The binder covers a surface of ribosomal RNA small subunit methyltransferase G made of helices, a neighbouring strand and short loops. Small nonpolar side chains and an exposed tryptophan lie here among several positive charges. All structures and binding effects below are model predictions, so experiments might show something different.

Target sequence: MSSERFAQLQTIAGPVSRETFDRLTAFEAVFQRWAKRINLSAPSTLGALWERHILDSAQLLRLAPEAKHWVDVGSGGGFPGAVIAILLGDRPDCSVQLVESNRKKAAFLVAALNEVGIAPRVHARRIEDSYALTGTPEVVTARALAPLPLLLALTEPWLAHGARALFHKGRDYRREVEESINEWRFDLVEHADKVDAAAVILEVSNPRRISPGAASRKPSV

Starting binder: DEEDEKEELEFLIELLKDQFKIKGDKELVEKEIEELIEKFDQDEDPLEVFARLFGKYFNSTFDIIQ

Predicted starting complex, target first:
Amino acid sequence: MSSERFAQLQTIAGPVSRETFDRLTAFEAVFQRWAKRINLSAPSTLGALWERHILDSAQLLRLAPEAKHWVDVGSGGGFPGAVIAILLGDRPDCSVQLVESNRKKAAFLVAALNEVGIAPRVHARRIEDSYALTGTPEVVTARALAPLPLLLALTEPWLAHGARALFHKGRDYRREVEESINEWRFDLVEHADKVDAAAVILEVSNPRRISPGAASRKPSV
Amino acid sequence: DEEDEKEELEFLIELLKDQFKIKGDKELVEKEIEELIEKFDQDEDPLEVFARLFGKYFNSTFDIIQ
């Protein structure tokens, strides 16, 4: 069990130390201890935390292996942001900042990361109130926060200054992409989710709002 | 609202108890809980007090609303 989990983690995230694996195992335990108290996860996912939360978060590291500065928005119970923070915890040149406006969840993240030996960097703020506090990261992450058009609006201040987004999306992601192109243009790379074949990780950069269209302002006569 | 603030305070107390219990100092836990309650009664933001206590005892950085 433990050796299988370690091998899975190394396959998903690349080489990780025994200490990092132990921290992730401890984080899983802390999450389970508090999950029901503050509704951090659906009860149906508590039986598969390693796969559905830890590995699912950790796969992002291979998509941005050189990125040092990360911001996770809507961090919730710590996925993906706390997992990335633990994976990068032995890298003093790296930083992972978590933005979570629910004050109880933000306090949980501070306590949980501290318990597993990672200095927490948590902003108990709405995303819109966090840009000056975080600065501009190289990567912005979100999971289960909002539909893509809203995610673009919320993250655009970072993405306009060179950050790239990695968004976990479910099986309806194509519809969300179609909705987004009504208001936005952006660069898009679709990455297969290695944990859930029905899911995707969308890499987004360089968003621009569509100007009120010349077509909508030039009615045909 | 005031009901949400009291619920938040109770949750923060439970977190402090849990975390300082791991640290193994019951007397310190009781003192810090009393401080959190006292500061809440003085209209300080309990999340701000919580963050300060974590910074003091756990060497953590935690930015909160101002």

The binder meets this surface with its first and third helices and a strand near its C-terminus. Each step mutates the best design so far and is compared with it.

## Step 1: E7Q and L12I

In the binder's first helix, E7 forms a salt bridge with target K104, while L12 only grazes target A107. Introducing E7Q and L12I greatly decreases predicted affinity, and the starting design stays.

The variant has no reliable bound position, so its contacts cannot be read. Glutamine gives up the charge that pairs with lysine, and β-branched isoleucine suits helices less well than leucine. Either could be responsible.

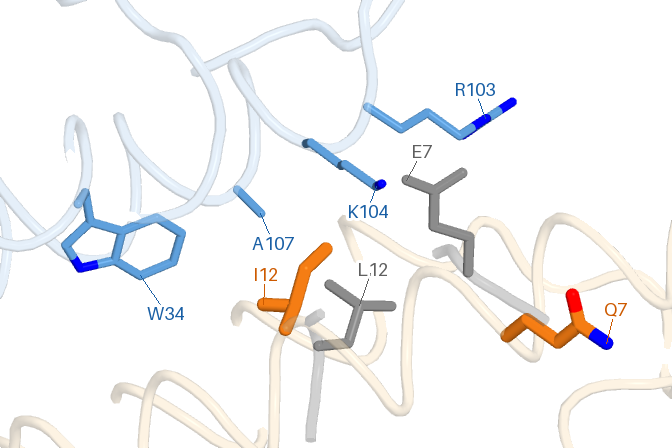
Binder mutations L12I and E7Q near target W34, R103, K104 and A107, with old side chains in gray, new ones in orange and target residues in blue. These views use one predicted model apiece and draw its polar contacts as dashes; the text counts only contacts that most of the models share.

## Step 2: E8Q and L15A

Binder E8 rests against target R103 in a salt bridge. Two turns along the helix, L15 sits on target W34, A107 and A111. With E8Q and L15A, modelled binding worsens sharply, and the pair is dropped.

No convincing complex emerges. One mutation removes a charge and the other shortens a nonpolar side chain, probably leaving a gap, but their costs cannot be separated.

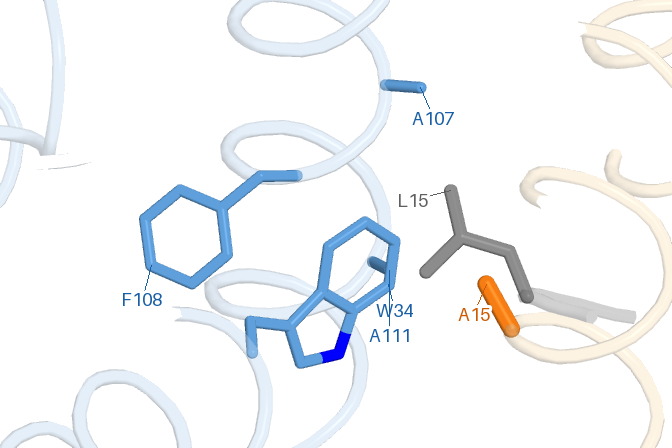
Binder mutation L15A beside target W34, A107, F108 and A111.

## Step 3: F11N and E14L

Binder F11, also in the first helix, lies against target W34, I38 and K104, and E14 touches W34. Under the F11N and E14L variant, interaction is predicted to be strongly disfavoured, so neither is kept.

The binder's placement becomes uncertain. Small, polar asparagine seems a poor substitute for a ring among these bulky side chains, though the lost charge at position 14 may matter too.

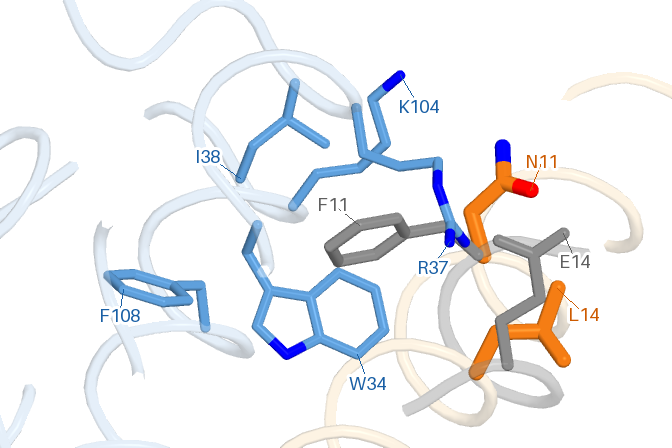
Binder mutations F11N and E14L with target W34, R37, I38, K104 and F108.

## Step 4: E8Y and I65Y

Binder E8 pairs with target R103, while I65, in the tail, brushes target R125. With E8Y and I65Y in place, predicted binding falls, and the starting design remains the best so far.

Y8 lies against target R103 and K104, and Y65 finds no lasting contact. Binder E5 gains a salt bridge to R103 as D45 loses one, and E7 now leans on K104. The rearrangement may only partly make up for the charge pairs lost.

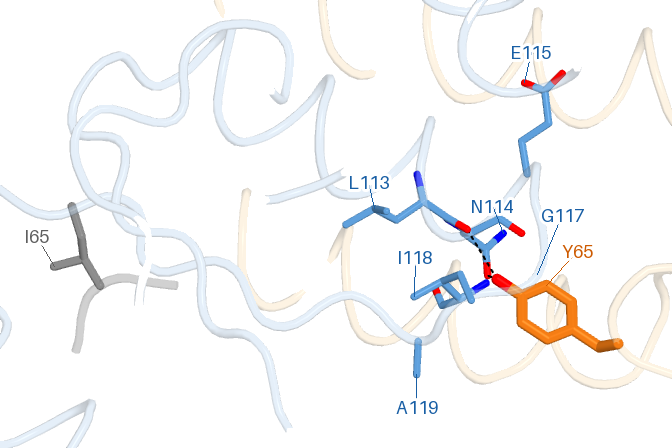
Binder mutation I65Y with target L113, N114, E115, G117, I118 and A119.

## Step 5: E7G and L15Q

Binder E7 supplies the salt bridge to target K104, and L15 covers target W34, A107 and A111. Here's what E7G and L15Q do: they lower computed affinity substantially, and both are discarded.

The complex is too uncertain to inspect. Glycine removes a charge and tends to loosen helices, while glutamine brings a polar group to a nonpolar patch. Both are plausible costs.

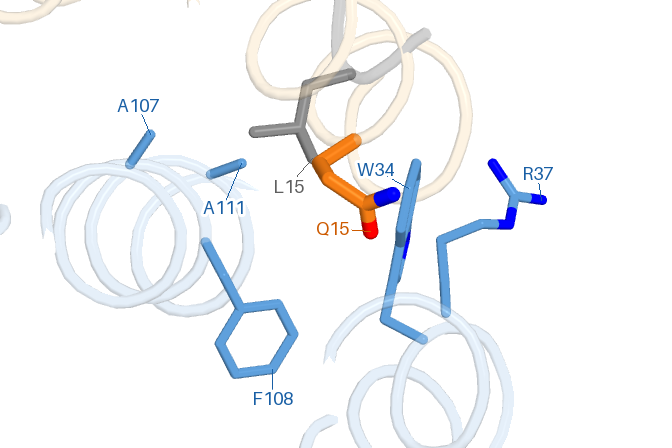
Binder mutation L15Q near target W34, R37, A107, F108 and A111.

## Step 6: D18Q and L47Q

Binder D18, in the first helix, forms a salt bridge with target R33 and touches W34, but also sits near the like charge of E115. L47, in the third helix, rests on target R103. Introducing D18Q and L47Q greatly decreases predicted affinity, so the design stays as it was.

Q18 keeps the W34 contact and Q47 still meets R103. Relief from the repulsion apparently cannot offset losing the salt bridge, the leucine, or both.

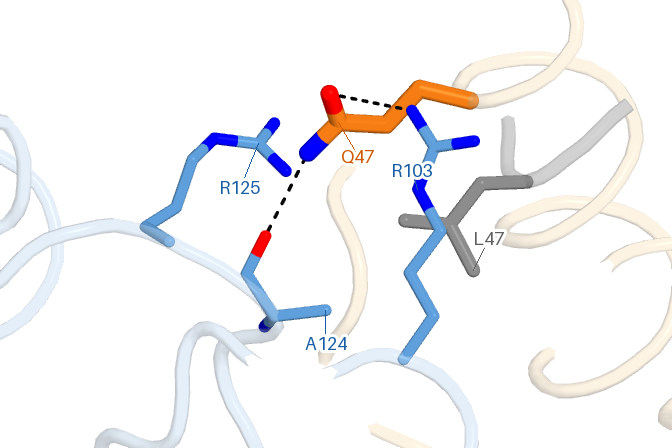
Binder mutation L47Q with target R103, A124 and R125.

## Step 7: F11Q and I65E

Binder F11 fits against target W34, I38 and K104, and I65 just reaches target R125. With F11Q and I65E, modelled binding gets much worse, and neither is carried forward.

The binder shifts on the target. Q11 hydrogen bonds to K104 and the backbone of R37, while E65 ends up near negatively charged target D129. The new bonds may be a poor trade for aromatic packing, and repulsion could add to the cost.

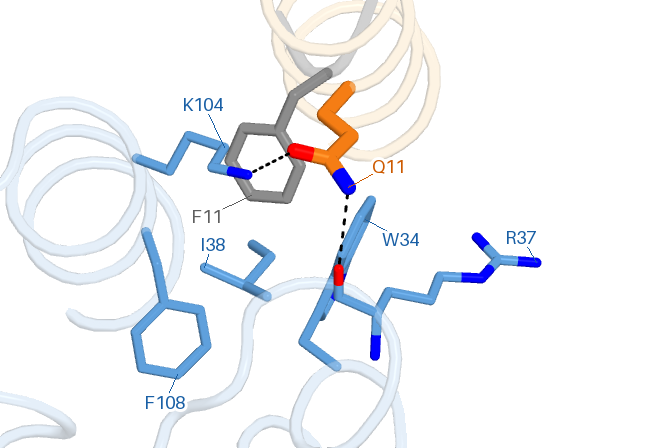
Binder mutation F11Q among target W34, R37, I38, K104 and F108.

## Step 8: Q66Y

The binder's last residue, Q66, makes only glancing contact with target R125. Under the Q66Y variant, interaction is expected to be strongly disfavoured, and glutamine stays.

No dependable bound arrangement is found. The faint original contact does not explain so large an effect.

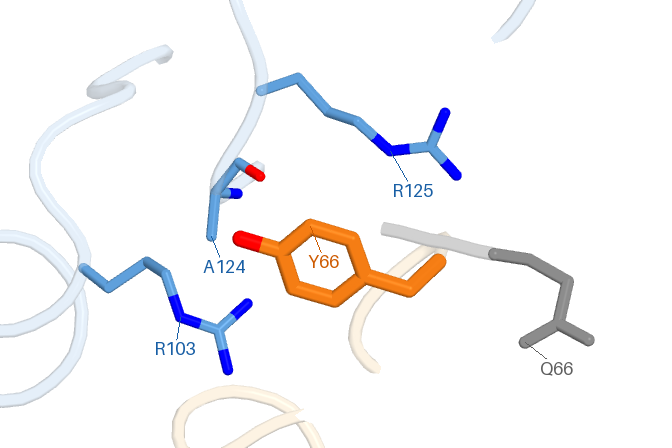
Binder mutation Q66Y with target R103, A124 and R125.

## Step 9: L47D

Binder L47 lies against target R103. With L47D alone in place, predicted binding falls steeply, so leucine is retained.

The binder no longer has a well-defined position. An acid beside arginine sounds attractive, but arginine also has a hydrocarbon stem, and binder E8 and D45 already meet its charge. Leucine's nonpolar bulk probably serves better here than another acid.

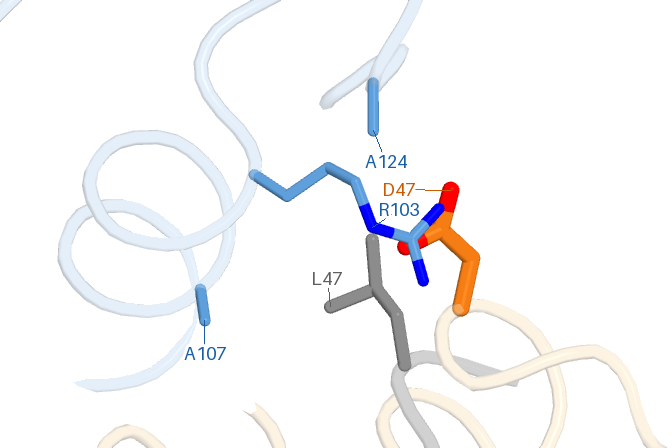
Binder mutation L47D near target R103, A107 and A124.

## Step 10: L15Q and F58M

Binder L15 contacts target W34, A107 and A111, and F58, in a loop, leans on target N114. Together, L15Q and F58M lower computed affinity by a wide margin and are set aside.

Again the bound position is unreliable. Every replacement of L15 so far has shared this fate, suggesting that the patch needs a sizeable nonpolar residue, although each came with a second mutation.

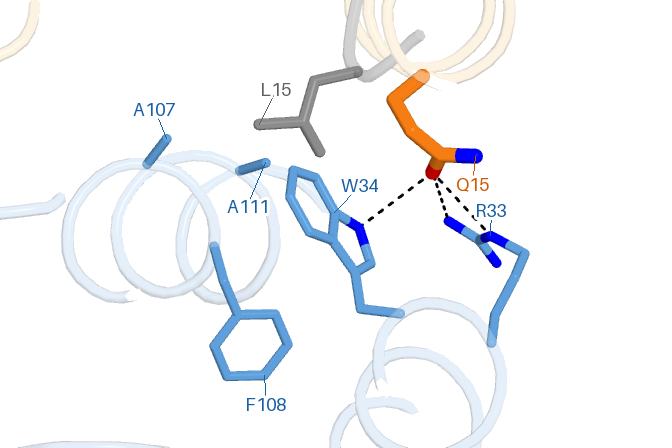
Binder mutation L15Q with target R33, W34, A107, F108 and A111.

## Step 11: L47I and S60G

Binder L47 touches target R103, and the loop residue S60 touches target P120. Introducing L47I and S60G greatly decreases predicted affinity, leaving the starting design in front.

There is no trustworthy complex to examine. Isoleucine is still nonpolar, so leucine's shape may matter, or glycine may make the loop before the binder's strand too flexible.

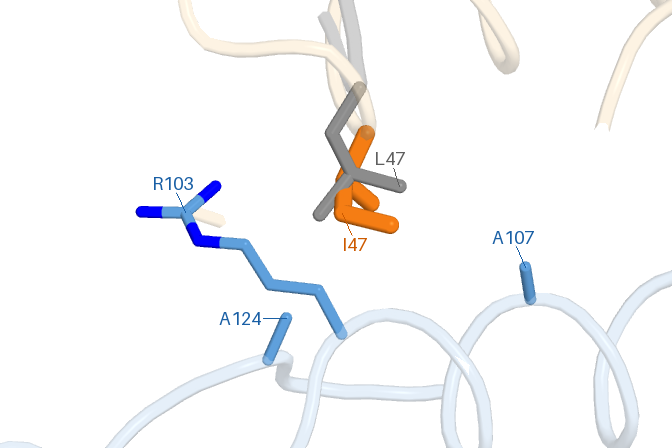
Binder mutation L47I beside target R103, A107 and A124.

## Step 12: D18W and K23R

Binder D18 touches target W34, between attraction to R33 and repulsion from E115. K23, further along the helix, has no stable target contact. With D18W and K23R, modelled binding improves, and this becomes the best design so far.

W18 spreads across target V30, R33, W34, A111, A112 and E115, while R23 still makes no lasting contact. Binder Q19 gains hydrogen bonds to target N114 and the A111 backbone, and binder T61 gains a backbone bond with target P120. A broad, uncharged ring bridging both helices is the likely explanation, though D18W is not tested alone.

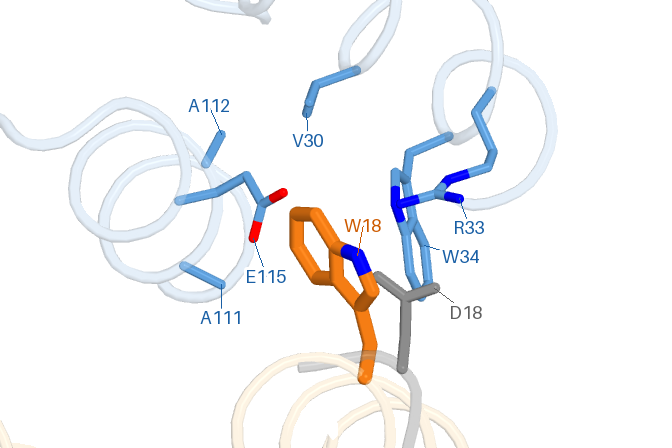
Binder mutation D18W among target V30, R33, W34, A111, A112 and E115.

## Step 13: D45S and F62G

In the updated binder, the loop residue D45 forms a salt bridge with target R103. F62, on the strand, nestles against target A106, V110, V122 and A124. Under the D45S and F62G variant, interaction is predicted to be strongly disfavoured, and both are rejected.

S45 has no steady partner, and G62 only skims target P120. Binder S60 and T61 lose their contacts with P120, and W18 loses target A112. Removing the ring probably unseats the strand, with the missing salt bridge a possible further cost.

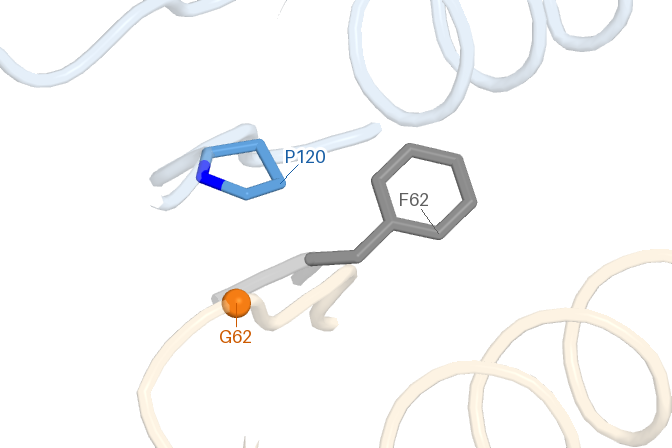
Binder mutation F62G with target P120.

## Step 14: E14M and F58Y

Binder E14 now touches target W34 and forms a salt bridge with R37, while F58 rests on target N114. With E14M and F58Y in place, predicted binding falls sharply, so the step 12 design stays.

M14 touches W34 and R37 but cannot pair charges, and Y58 hardly reaches N114. Binder F11 loses contact with target R37, and Q19 loses its packing and hydrogen bond with target A111. Either mutation may have loosened the first helix's fit.

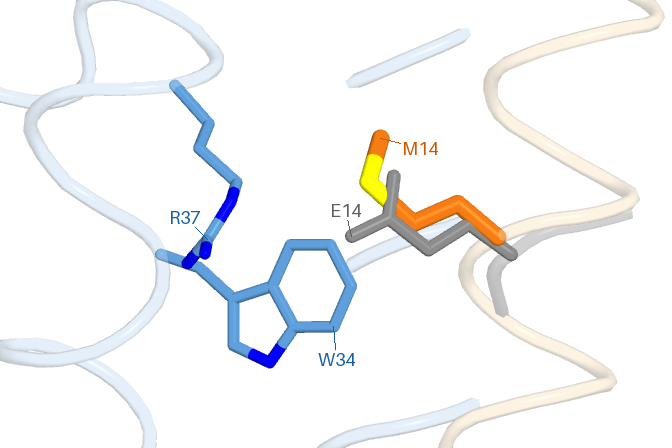
Binder mutation E14M beside target W34 and R37.

## Step 15: I65P

In the best design so far, binder I65 lies against target R125. Here's what I65P does: it raises computed affinity, and it is carried forward.

P65 keeps that contact. Binder F62 now also reaches target A107, and D63 settles against target H123 and R125. Proline restricts the backbone, so it may steady the tail and help the preceding strand sit closer.

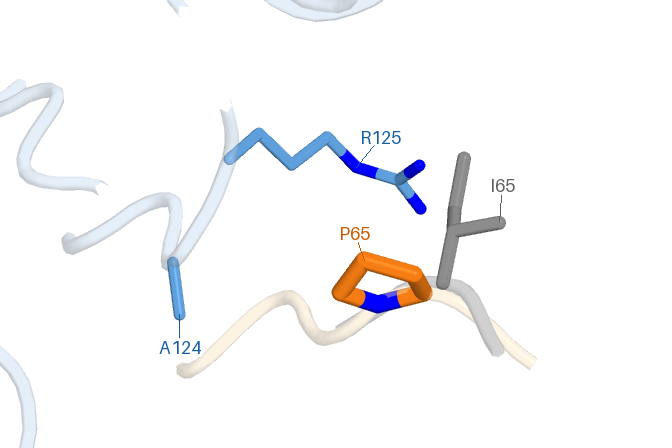
Binder mutation I65P near target A124 and R125.

## Step 16: L47E and D63Q

Binder L47 rests on target R103. Binder D63 makes backbone hydrogen bonds with target V122 and A124, touches H123 and R125, and adds a hydrogen bond to H123 and a salt bridge to R125. Introducing L47E and D63Q greatly decreases predicted affinity, and neither is kept.

The binder's placement is again uncertain. An acid at position 47 was already costly alone, and glutamine at 63 gives up the charge facing R125, so both may contribute.

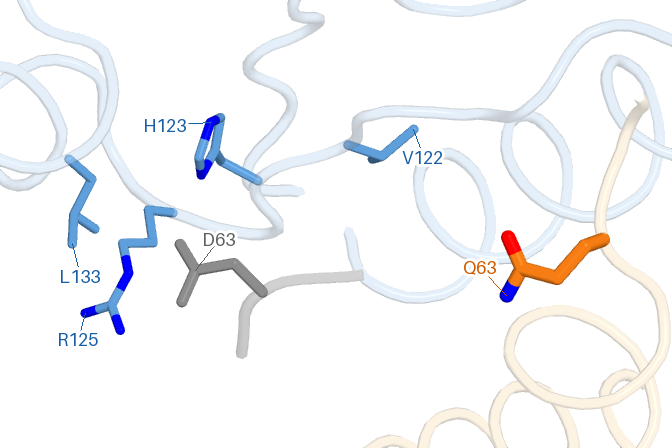
Binder mutation D63Q with target V122, H123, R125 and L133.

## What this target wants

The best design overall comes from step 15. It carries D18W, K23R and I65P, and is predicted to bind far better than the starting design, in a confidently modelled complex.

Final binder: DEEDEKEELEFLIELLKWQFKIRGDKELVEKEIEELIEKFDQDEDPLEVFARLFGKYFNSTFDIPQ

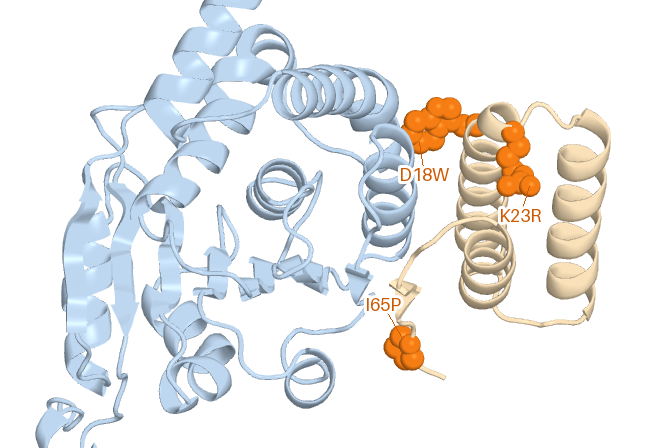
The whole final complex, with the target in pale blue, the binder in pale orange and side chains that differ from the start as orange spheres.

The predictions favor large nonpolar side chains on the target's helices: binder F11, L15 and W18 around target W34, F50 and F54 over A107, V110 and A111, and F62 between helix and strand. Binder L47 and F58 add contacts with target R103 and N114.

Around these, they favor acids facing positive charges: binder E7 with target K104, E8 and D45 with R103, E14 with R37, and D63 with R125. Binder Q19 hydrogen bonds to target A111, N114 and E115. Binder T61 and D63 pair backbones with the target's strand, and proline suits position 65 just beyond.

The modelled results argue against shrinking the nonpolar anchors or making them polar, neutralising the paired acids, putting an acid at binder position 47, or ending the chain in tyrosine. Most mutations came in pairs, so the evidence is most direct for keeping L47 and Q66 and choosing P65.